Target, excinuclease ABC subunit C from Algoriphagus (possibly a single domain of it): MPCYFYILYSTKLDKFYVGHTCEDLGERVRKHLTNHQGFTSKAKDWELVYFEEYNDKKEAFSRERQVKSWKSKKRIKELIESKS

Starting antibody Fv, with the heavy and light chains each numbered sequentially: VH: EVQLQQSGPELVKPGASVKMSCKASGYTSTDDYINWVKQSHGKSLEWIGRIFSYPTFPFYNQKFKGKATLTVDKSSRTAHMELRSLTSADSALYFCVRRGQYDHRLLDYWGQGTTVTVSS VL: DILLTQSPAILSVSPGERVSFSCRASQSIHDYLHWYQQRTNGSPRLVIKYASDLESGIPSRFSGSGSGTDFTLSINSVESEDIADYYCQQSLIIPRTFGGGTKLEIK

Predicted starting complex, target first:
Amino acid sequence: MPCYFYILYSTKLDKFYVGHTCEDLGERVRKHLTNHQGFTSKAKDWELVYFEEYNDKKEAFSRERQVKSWKSKKRIKELIESKS
Amino acid sequence: EVQLQQSGPELVKPGASVKMSCKASGYTSTDDYINWVKQSHGKSLEWIGRIFSYPTFPFYNQKFKGKATLTVDKSSRTAHMELRSLTSADSALYFCVRRGQYDHRLLDYWGQGTTVTVSS
Amino acid sequence: DILLTQSPAILSVSPGERVSFSCRASQSIHDYLHWYQQRTNGSPRLVIKYASDLESGIPSRFSGSGSGTDFTLSINSVESEDIADYYCQQSLIIPRTFGGGTKLEIK
């Protein structure tokens, strides 16, 4: 059962959201677009711009914490752009 | 009903640049995504990128970084795409495409296309 | 990037026949797959969204199915107005990508 580290971007807000999930990635993205609460409820234009697949939740969560610790839009953009 | 009117065909020399326009008219929401799509001879379609009118942050397909520059003039509701350092590989039909009213994932409203022909 | 492979390149059928178009994704895109019709000298037009949802104004003879990596567009009784190129497109992740297209001909 795959788990994911993922990044969403909202052009309207000019903001990234970083998360992880072990549920179906498409369904997780759909929930963000319909959620009435939380950070991603502030816009309707969130798009998945990056993800990494992992075999277990601990690895995906660890990746999420690592990327959040950067506190840097620039480093997030570089990560997204390094993957083609 | 949203209508996208694109600028006319361009005949240009290799090494030059071209800037084409895409103007939205009619009823529409205030949130404007404009996507750009290249259709090469032989019909293949490639997504070039998209831009939002404010804040202006273009997102590019990696294949088109350095080739295409997307901009928007919010006051005239006109999007522009500039292609630089043109070669014969850039000869194509270029569409601007607007997203669906409530679903930014859909490419619903297509302009008529701008033909670019690069010849020596 | 997610690669979409369409097959066959050309479908040649008689009026009234059922036809199916295939699109295969290089990795799961769930139901984030859309189908477009492009007639000669025209712009692409959305036909099916989210794998199976018929777009408003499209005849009911069009249908879509599939999820994950394998998707099908079907026309249950082809009419002459259906002569066009058909493209699949994924919207799960940027960059958006298109299949190479399938040309529908009437013999």
């Amino acid at each position: 059962m795959p788990c994911y580290f993922y990044i969403l971007y909202s052009t309207k807000l000019d903001k990234f959201y970083v998360g992880h999930t072990c549920e179906d990635l498409g369904e997780r993205v759909r929930k963000h677009l319909t959620n009435h609460q939380g950070f991603t409820s502030k816009a309707k234009d969130w798009e998945l711009v990056y993800f990494e697949e992992y075999n277990d939740k601990k690895e995906a969560f660890s990746r999420e914490r690592q990327v959040k610790s950067w506190k840097s839009k620039k480093r997030i953009k570089e990560l997204i752009e390094s993957k083609s | 009903e949203v209508q996208l009117q694109q600028s006319g065909p361009e005949l240009v020399k290799p090494g030059a640049s071209v800037k084409m326009s895409c103007k939205a008219s009619g009823y529409t929401s205030t949130d404007d995504y404009i996507n750009w799509v290249k259709q090469s001879h032989g019909k293949s379609l490639e997504w070039i990128g998209r831009i939002f009118s404010y804040p202006t942050f273009p997102f590019y397909n990696q294949k088109f970084k350095g080739k295409a520059t997307l901009t928007v003039d919010k006051s005239s509701r006109t999007a522009h795409m500039e292609l630089r350092s043109l070669t014969s590989a850039d000869s194509a039909l270029y569409f601007c495409v607007r997203r669906g009213q409530y679903d930014h994932r859909l490419l619903d409203y297509w302009g008529q296309g701008t033909t670019v022909t690069v010849s020596s | 990037d997610i690669l979409l492979t369409q097959s066959p390149a050309i479908l040649s059928v008689s009026p009234g026949e059922r036809v199916s178009f295939s699109c295969r994704a290089s990795q799961s895109i769930h139901d984030y797959l859309h189908w477009y019709q492009q007639r000669t000298n025209g712009s692409p037009r959305l036909v099916i969204k989210y794998a199976s949802d018929l777009e408003s104004g499209i005849p009911s003879r069009f249908s879509g199915s599939g999820s994950g990596t394998d998707f099908t567009l079907s026309i249950n009784s082809v009419e002459s107005e259906d002569i066009a190129d058909y493209y699949c497109q994924q919207s799960l992740i940027i960059p958006r990508t298109f299949g190479g297209g399938t040309k529908l001909e009437i013999k």

All structures and binding effects described here are inferred by computation, not observed in experiments.

## Variant 1: light L92T

Light L92T puts a smaller, polar side chain in CDR-L3. The starting design, which is the first reference, cannot be placed reliably on the target, so L92 has no contacts to assign.

The mutant is classified as affinity-reducing in the prediction, and the reference stays. Its pose is also uncertain, so no contact explains the drop.

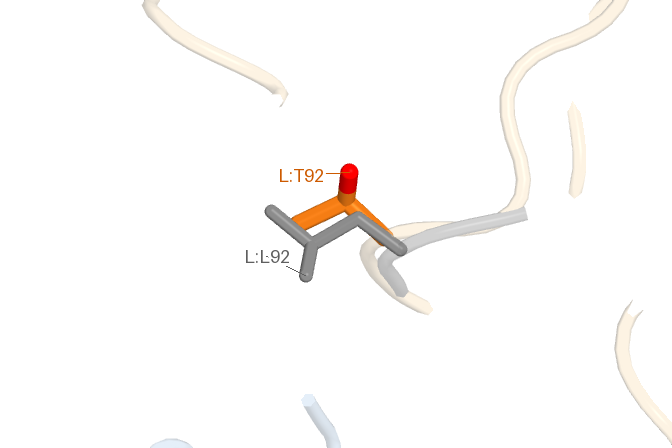
Light L92T, with the old binder laid onto the new pose, shows the old side chain in gray and the new in orange, while target residues, blue in these close-ups, are too distant to be drawn. Throughout, dashed lines are the polar contacts of just the one model drawn; some don't hold up in repeat predictions, and the text doesn't count them.

## Variant 2: light H30N

Light H30N replaces a ring in CDR-L1 with a short, neutral amide. With the reference pose unsettled, H30 has no known partners.

The computed verdict on this change is stabilizing for binding, and the variant becomes the reference. A defined pose emerges in which N30 donates a hydrogen bond to target D24 and lies against target G26. A compact polar group probably suits this spot, where the glycine lets it come close to the helix backbone.

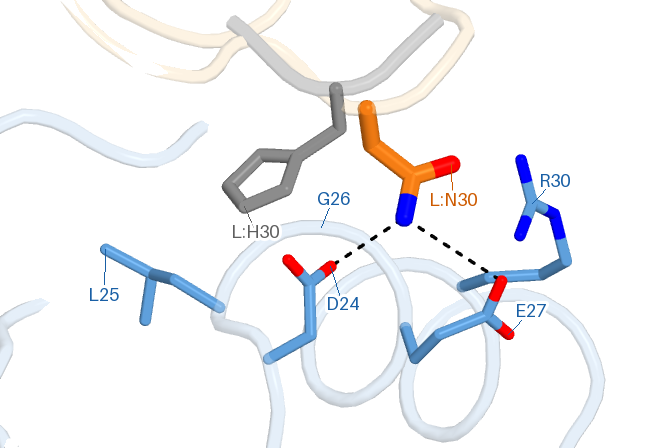
Light H30N is shown with target D24, L25, G26, E27 and R30.

## Variant 3: light Y32F

Light Y32F removes a hydroxyl from CDR-L1. Y32 rests against target G26 and hydrogen-bonds to the target backbone at G26 and R30.

Introducing Y32F is predicted to raise binding, and the edit is carried forward. F32 gives up the hydrogen bonds but covers more of the helix, touching target G26, V29, R30 and L33. Nonpolar contact along this face appears to be worth more than the hydroxyl.

The rest of the interface shifts too. Light S28 gains a hydrogen bond to target D24, and heavy Y33 replaces heavy R50 in bonding to target T11. Heavy F52 moves from target K12 to T11.

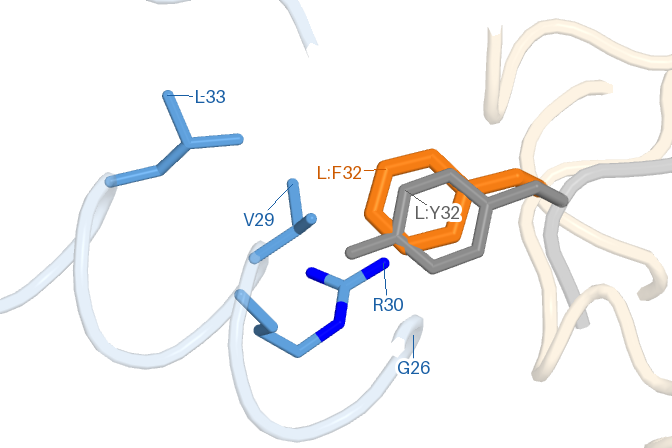
Light Y32F is shown with target G26, V29, R30 and L33.

## Variant 4: heavy T56D

Heavy T56D adds a negative charge to CDR-H2, where T56 has no consistent contact with the target.

With T56D, the modelled binder ends up binding about as well as before, and the reference is unchanged. D56 finds no steady partner either, so its charge probably has little to act on.

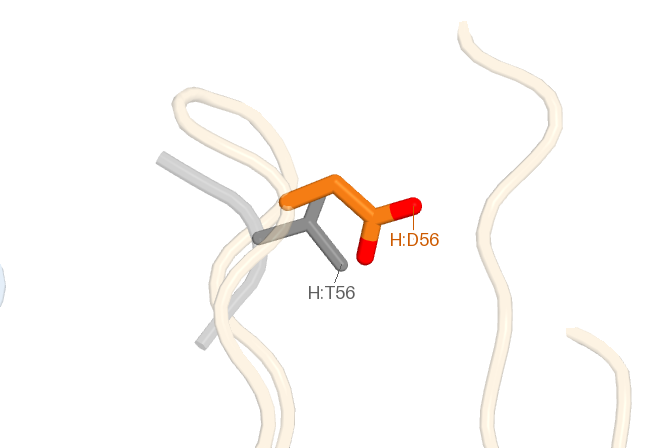
Heavy T56D is shown with no target residue near enough to draw.

## Variant 5: heavy H104D

Heavy H104D places a short acid in CDR-H3, where H104 leans on target D45.

H104D seems to enhance predicted affinity, and this variant takes over as the reference. D104 still touches target D45, while heavy R50 regains its hydrogen bond to target T11 and loses a packing contact with target E47. One acid beside another would normally be unfavorable, and the contacts do not clearly explain the gain.

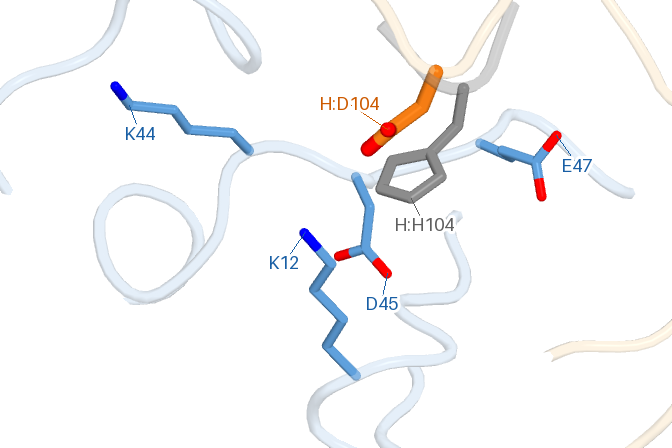
Heavy H104D is shown with target K12, K44, D45 and E47.

## Variant 6: heavy I34F + Y102E + D104P

This variant combines heavy I34F in CDR-H1 with heavy Y102E + D104P in CDR-H3. Neither I34 nor Y102 has a lasting target contact, and D104 sits against target D45.

The computed classification is affinity-enhancing, so all three edits enter the reference. F34 stays out of the interface, E102 just grazes target K44, and P104 touches both target D45 and E47. Heavy R105 gains a hydrogen bond to the backbone of target K44. Heavy F57 reaches target I80 and bonds through its own backbone to target Y9.

Proline removes a negative charge beside two acids and may stiffen the loop. With three edits made together, however, none can be given the credit.

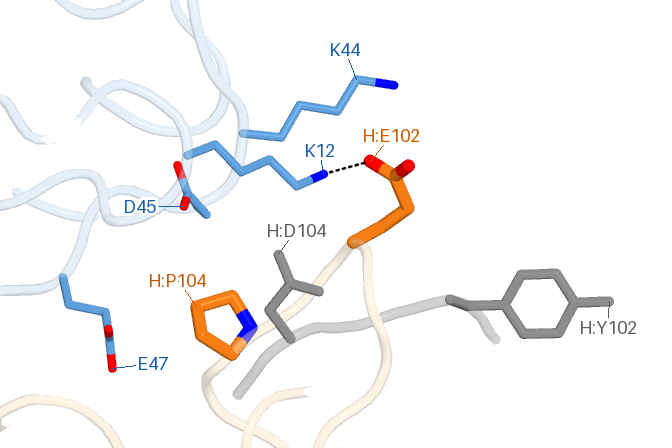
Heavy D104P + Y102E are shown with target K12, K44, D45 and E47.

## Variant 7: heavy F59Y + heavy R105W + light N30T

Heavy F59, in CDR-H2, lies on target Y9 and V49. Heavy R105, in CDR-H3, touches target L33 and hydrogen-bonds to the backbone of target K44 and W46. Light N30 now contacts only target G26. The edits turn them into tyrosine, tryptophan and threonine, respectively.

The predicted verdict is destabilizing for binding, and the variant is dropped. Y59 keeps the same partners, and T30 retains target G26 while bonding to target D24. W105 touches target V29 and L33 but makes neither backbone bond. Elsewhere, heavy F57 loses its bond to target Y9 and its contact with target K77, while heavy K65 gains a salt bridge to target E81.

Arginine can offer several hydrogen bond donors to backbone carbonyls, so its loss is a plausible cause, though R105W is not tested alone.

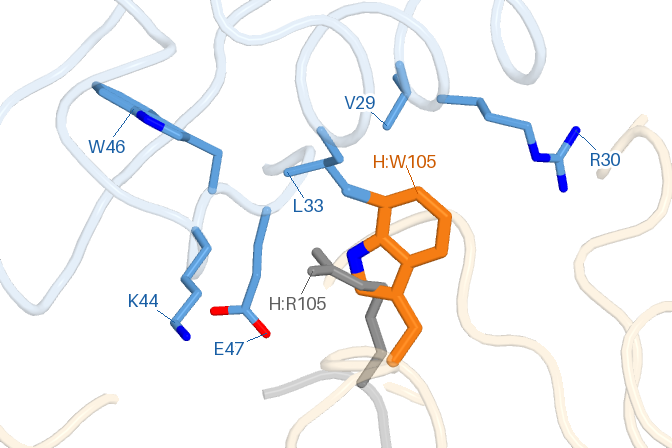
Heavy R105W is shown with target V29, R30, L33, K44, W46 and E47.

## Variant 8: heavy P58K

Heavy P58K swaps a rigid CDR-H2 residue for a flexible, positive one. P58 has no regular partner on the target.

Introducing P58K is expected to leave binding intact, and the reference keeps its proline. K58 does not engage the target either. The bond from heavy R50 to target T11 disappears at no evident cost, suggesting that it matters little.

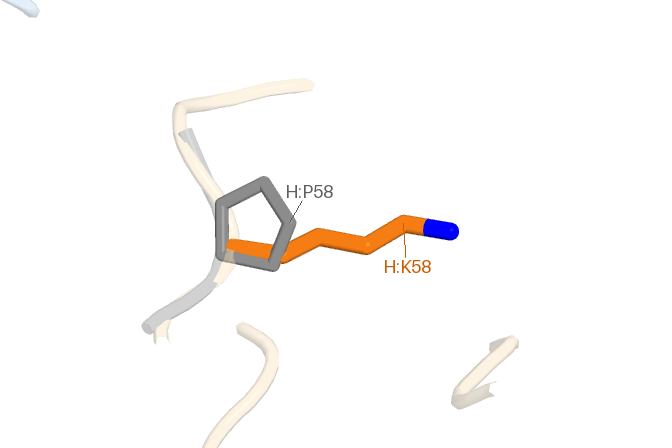
Heavy P58K is shown without target residues, as none lies close enough.

## Variant 9: heavy F52Y + heavy P104S + light N30D

Heavy F52Y adds a hydroxyl to the CDR-H2 ring that touches target T11. Heavy P104S frees the loop backbone beside target D45 and E47, and light N30D introduces a charge next to target G26.

With these edits, the binder ends up binding far worse in the model, and none is kept. Y52 touches target T11 and K12, and S104 trades the proline's packing for a hydrogen bond to target E47. D30 remains on target G26 but brings its negative charge close to target D24. Heavy R105 loses its bond to the target K44 backbone, and heavy F57 loses its Y9 bond and E81 contact on the target.

Charge repulsion and a looser CDR-H3 could both contribute, but their shares cannot be separated.

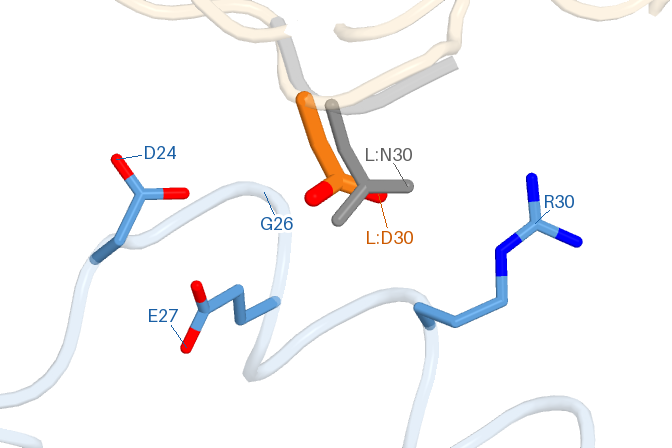
Light N30D is shown with target D24, G26, E27 and R30.

## Variant 10: heavy T30E

Heavy T30E puts an acid in CDR-H1, at a position with no stable target contact.

T30E seems to leave computed affinity intact and is not adopted. E30 also stays clear of the target, which probably explains the tolerance. A new contact between light I93 and target V49 brings no evident benefit.

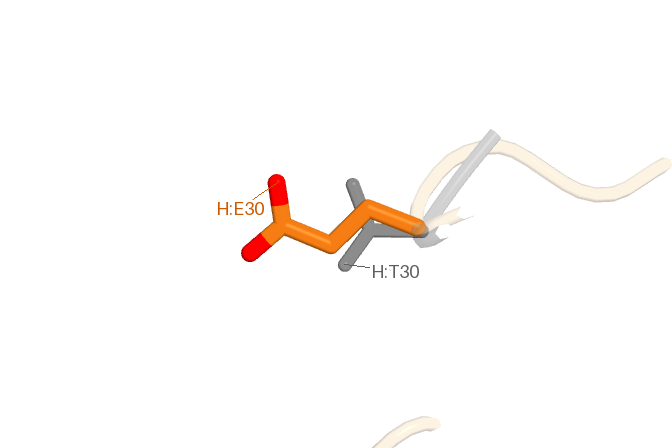
Heavy T30E is shown with no target residue within drawing range.

## Variant 11: heavy F52H

Heavy F52H substitutes a smaller, more polar ring for the one resting on target T11.

The mutant is classed as affinity-neutral by prediction, and the reference holds. H52 still touches target T11, so either ring appears adequate here. Heavy P55 picks up target D14, while heavy F57 loses its bond to target Y9 and its contact with target I80.

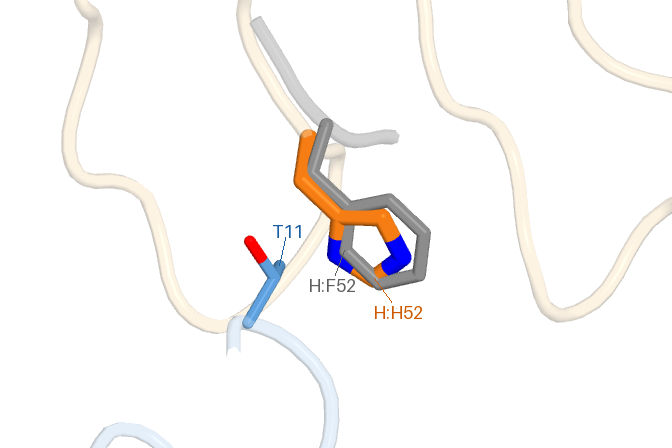
Heavy F52H is shown with target T11.

## Variant 12: light F32Y

Light F32Y restores the original tyrosine in the current reference, where F32 covers target V29, R30 and L33.

The modelled verdict is destabilizing for binding, so phenylalanine stays. Y32 again bonds to the target backbone at G26 and R30. It touches target G26 and V29 but no longer reaches L33. Light L92 loses target G26, heavy F57 loses target I80, and heavy R105 loses its bond to the target K44 backbone.

New hydrogen bonds from light N30 to target D24 and R30, and a salt bridge from heavy K65 to target E81, do not compensate. As in variant 3, the hydroxyl seems to hold the ring away from its better nonpolar fit.

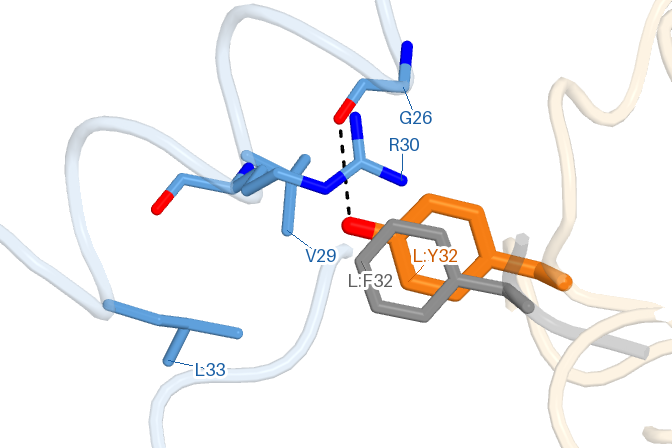
Light F32Y is shown with target G26, V29, R30 and L33.

## Variant 13: heavy Y33W + heavy F57L + light F32I

Three aromatic residues change, to tryptophan, leucine and isoleucine. Heavy Y33, in CDR-H1, touches target T11 and hydrogen-bonds to target D45. Heavy F57, in CDR-H2, contacts target Y9, K77, I80 and E81, with a backbone bond to Y9. Light F32 lies along target V29, R30 and L33.

Introducing the three edits is predicted to lower binding sharply, and the reference stands. W33 touches target T11 and D45 without the hydrogen bond. L57 retains only target K77, and I32 merely brushes target G26. Three separate patches are eroded, so this variant alone cannot show which loss matters most.

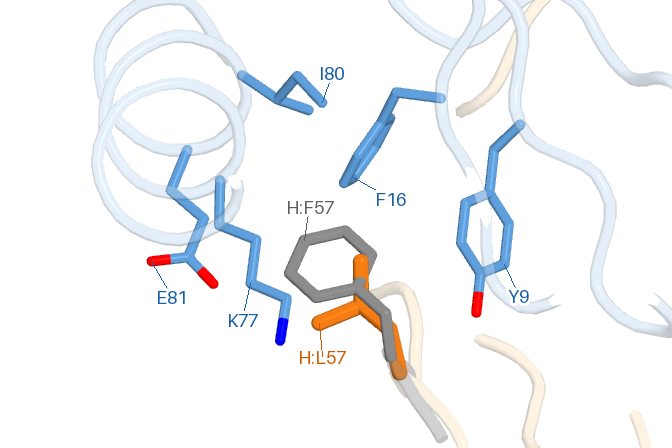
Heavy F57L is shown with target Y9, F16, K77, I80 and E81.

## Variant 14: light I93L

Light I93L moves the branch point of a CDR-L3 side chain that sits against target L48 and F51.

As for I93L, the binder is computed to bind about as well as before, and the edit is left out. L93 keeps both partners, suggesting that this nonpolar patch accepts either shape. Light I94 loses its backbone bond with target L48 and heavy R50 its bond to target T11, while heavy K65 gains contact with target S84.

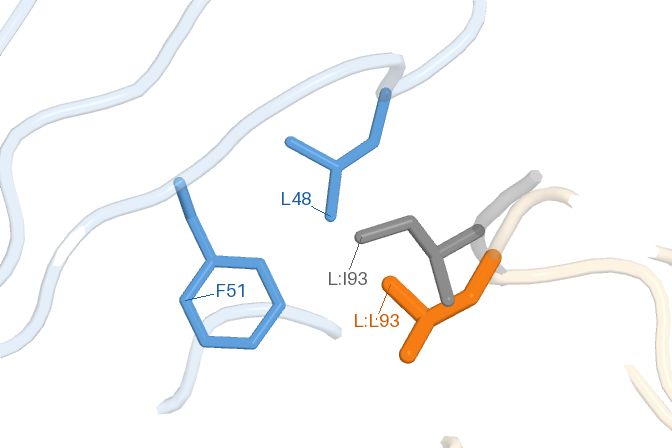
Light I93L is shown with target L48 and F51.

## Variant 15: heavy F57L

Heavy F57L is now made alone. F57 spans target Y9, K77, I80 and E81 and bonds to Y9 through its backbone.

F57L seems to leave predicted affinity intact, and the reference is retained. L57 lacks the backbone bond but touches target Y9, F16 and K77, so an aliphatic side chain can apparently serve here. The large drop in variant 13 therefore probably comes from heavy Y33W, light F32I or the edits acting together.

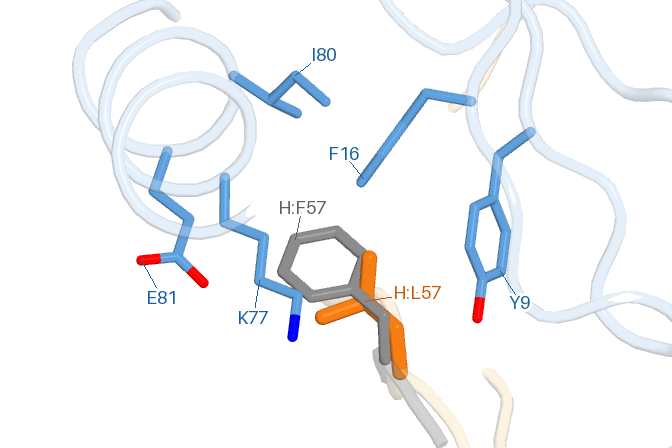
Heavy F57L, as a single edit, is shown with target Y9, F16, K77, I80 and E81.

## Final design

The best design is variant 6, which differs from the start by light H30N + Y32F and heavy I34F + Y102E + H104P. Its predicted binding is far better than that of the start, and its interface is modelled with confidence.

Final sequence: VH: EVQLQQSGPELVKPGASVKMSCKASGYTSTDDYFNWVKQSHGKSLEWIGRIFSYPTFPFYNQKFKGKATLTVDKSSRTAHMELRSLTSADSALYFCVRRGQEDPRLLDYWGQGTTVTVSS VL: DILLTQSPAILSVSPGERVSFSCRASQSINDFLHWYQQRTNGSPRLVIKYASDLESGIPSRFSGSGSGTDFTLSINSVESEDIADYYCQQSLIIPRTFGGGTKLEIK

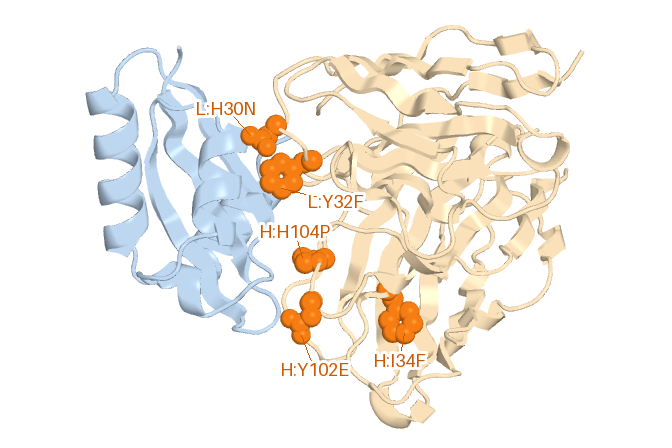
The whole final complex is shown with the target in pale blue, the binder in pale orange and the side chains that differ from the start as orange spheres.

## What this target wants

On the target helix carrying G26, V29, R30 and L33, the predictions favor a nonpolar aromatic ring at light 32. Phenylalanine beats tyrosine in both directions, making this the best-supported preference. Beside it, they favor a small neutral polar residue such as asparagine at light 30. Light S28 bonds to target D24, and light D31 pairs with target R30.

Around target K44 to E47, the favored design has proline at heavy 104 and arginine at heavy 105, the latter bonding to the target backbone. Heavy Y33 donates a hydrogen bond to target D45, and heavy R50 and light R96 form salt bridges with target E47. These assignments rest on modelled contacts or combined edits.

Nonpolar side chains carry much of the remainder. Light L92 touches target G26, V29 and L48, light 93 covers target L48 and F51, and heavy 57 and 59 flank target Y9. Leucine is tolerated at light 93 and heavy 57, as is histidine at heavy 52. Single edits at heavy 30, 56 and 58 offer no predicted gain.

The predictions argue against tyrosine at light 32 and, on the evidence of an uncertain pose, threonine at light 92. Combined edits also cast suspicion on an acid at light 30, isoleucine at light 32, serine at heavy 104, and tryptophan at heavy 33 or 105. Extra hydrogen bonds are not favored when they come at the cost of close nonpolar packing.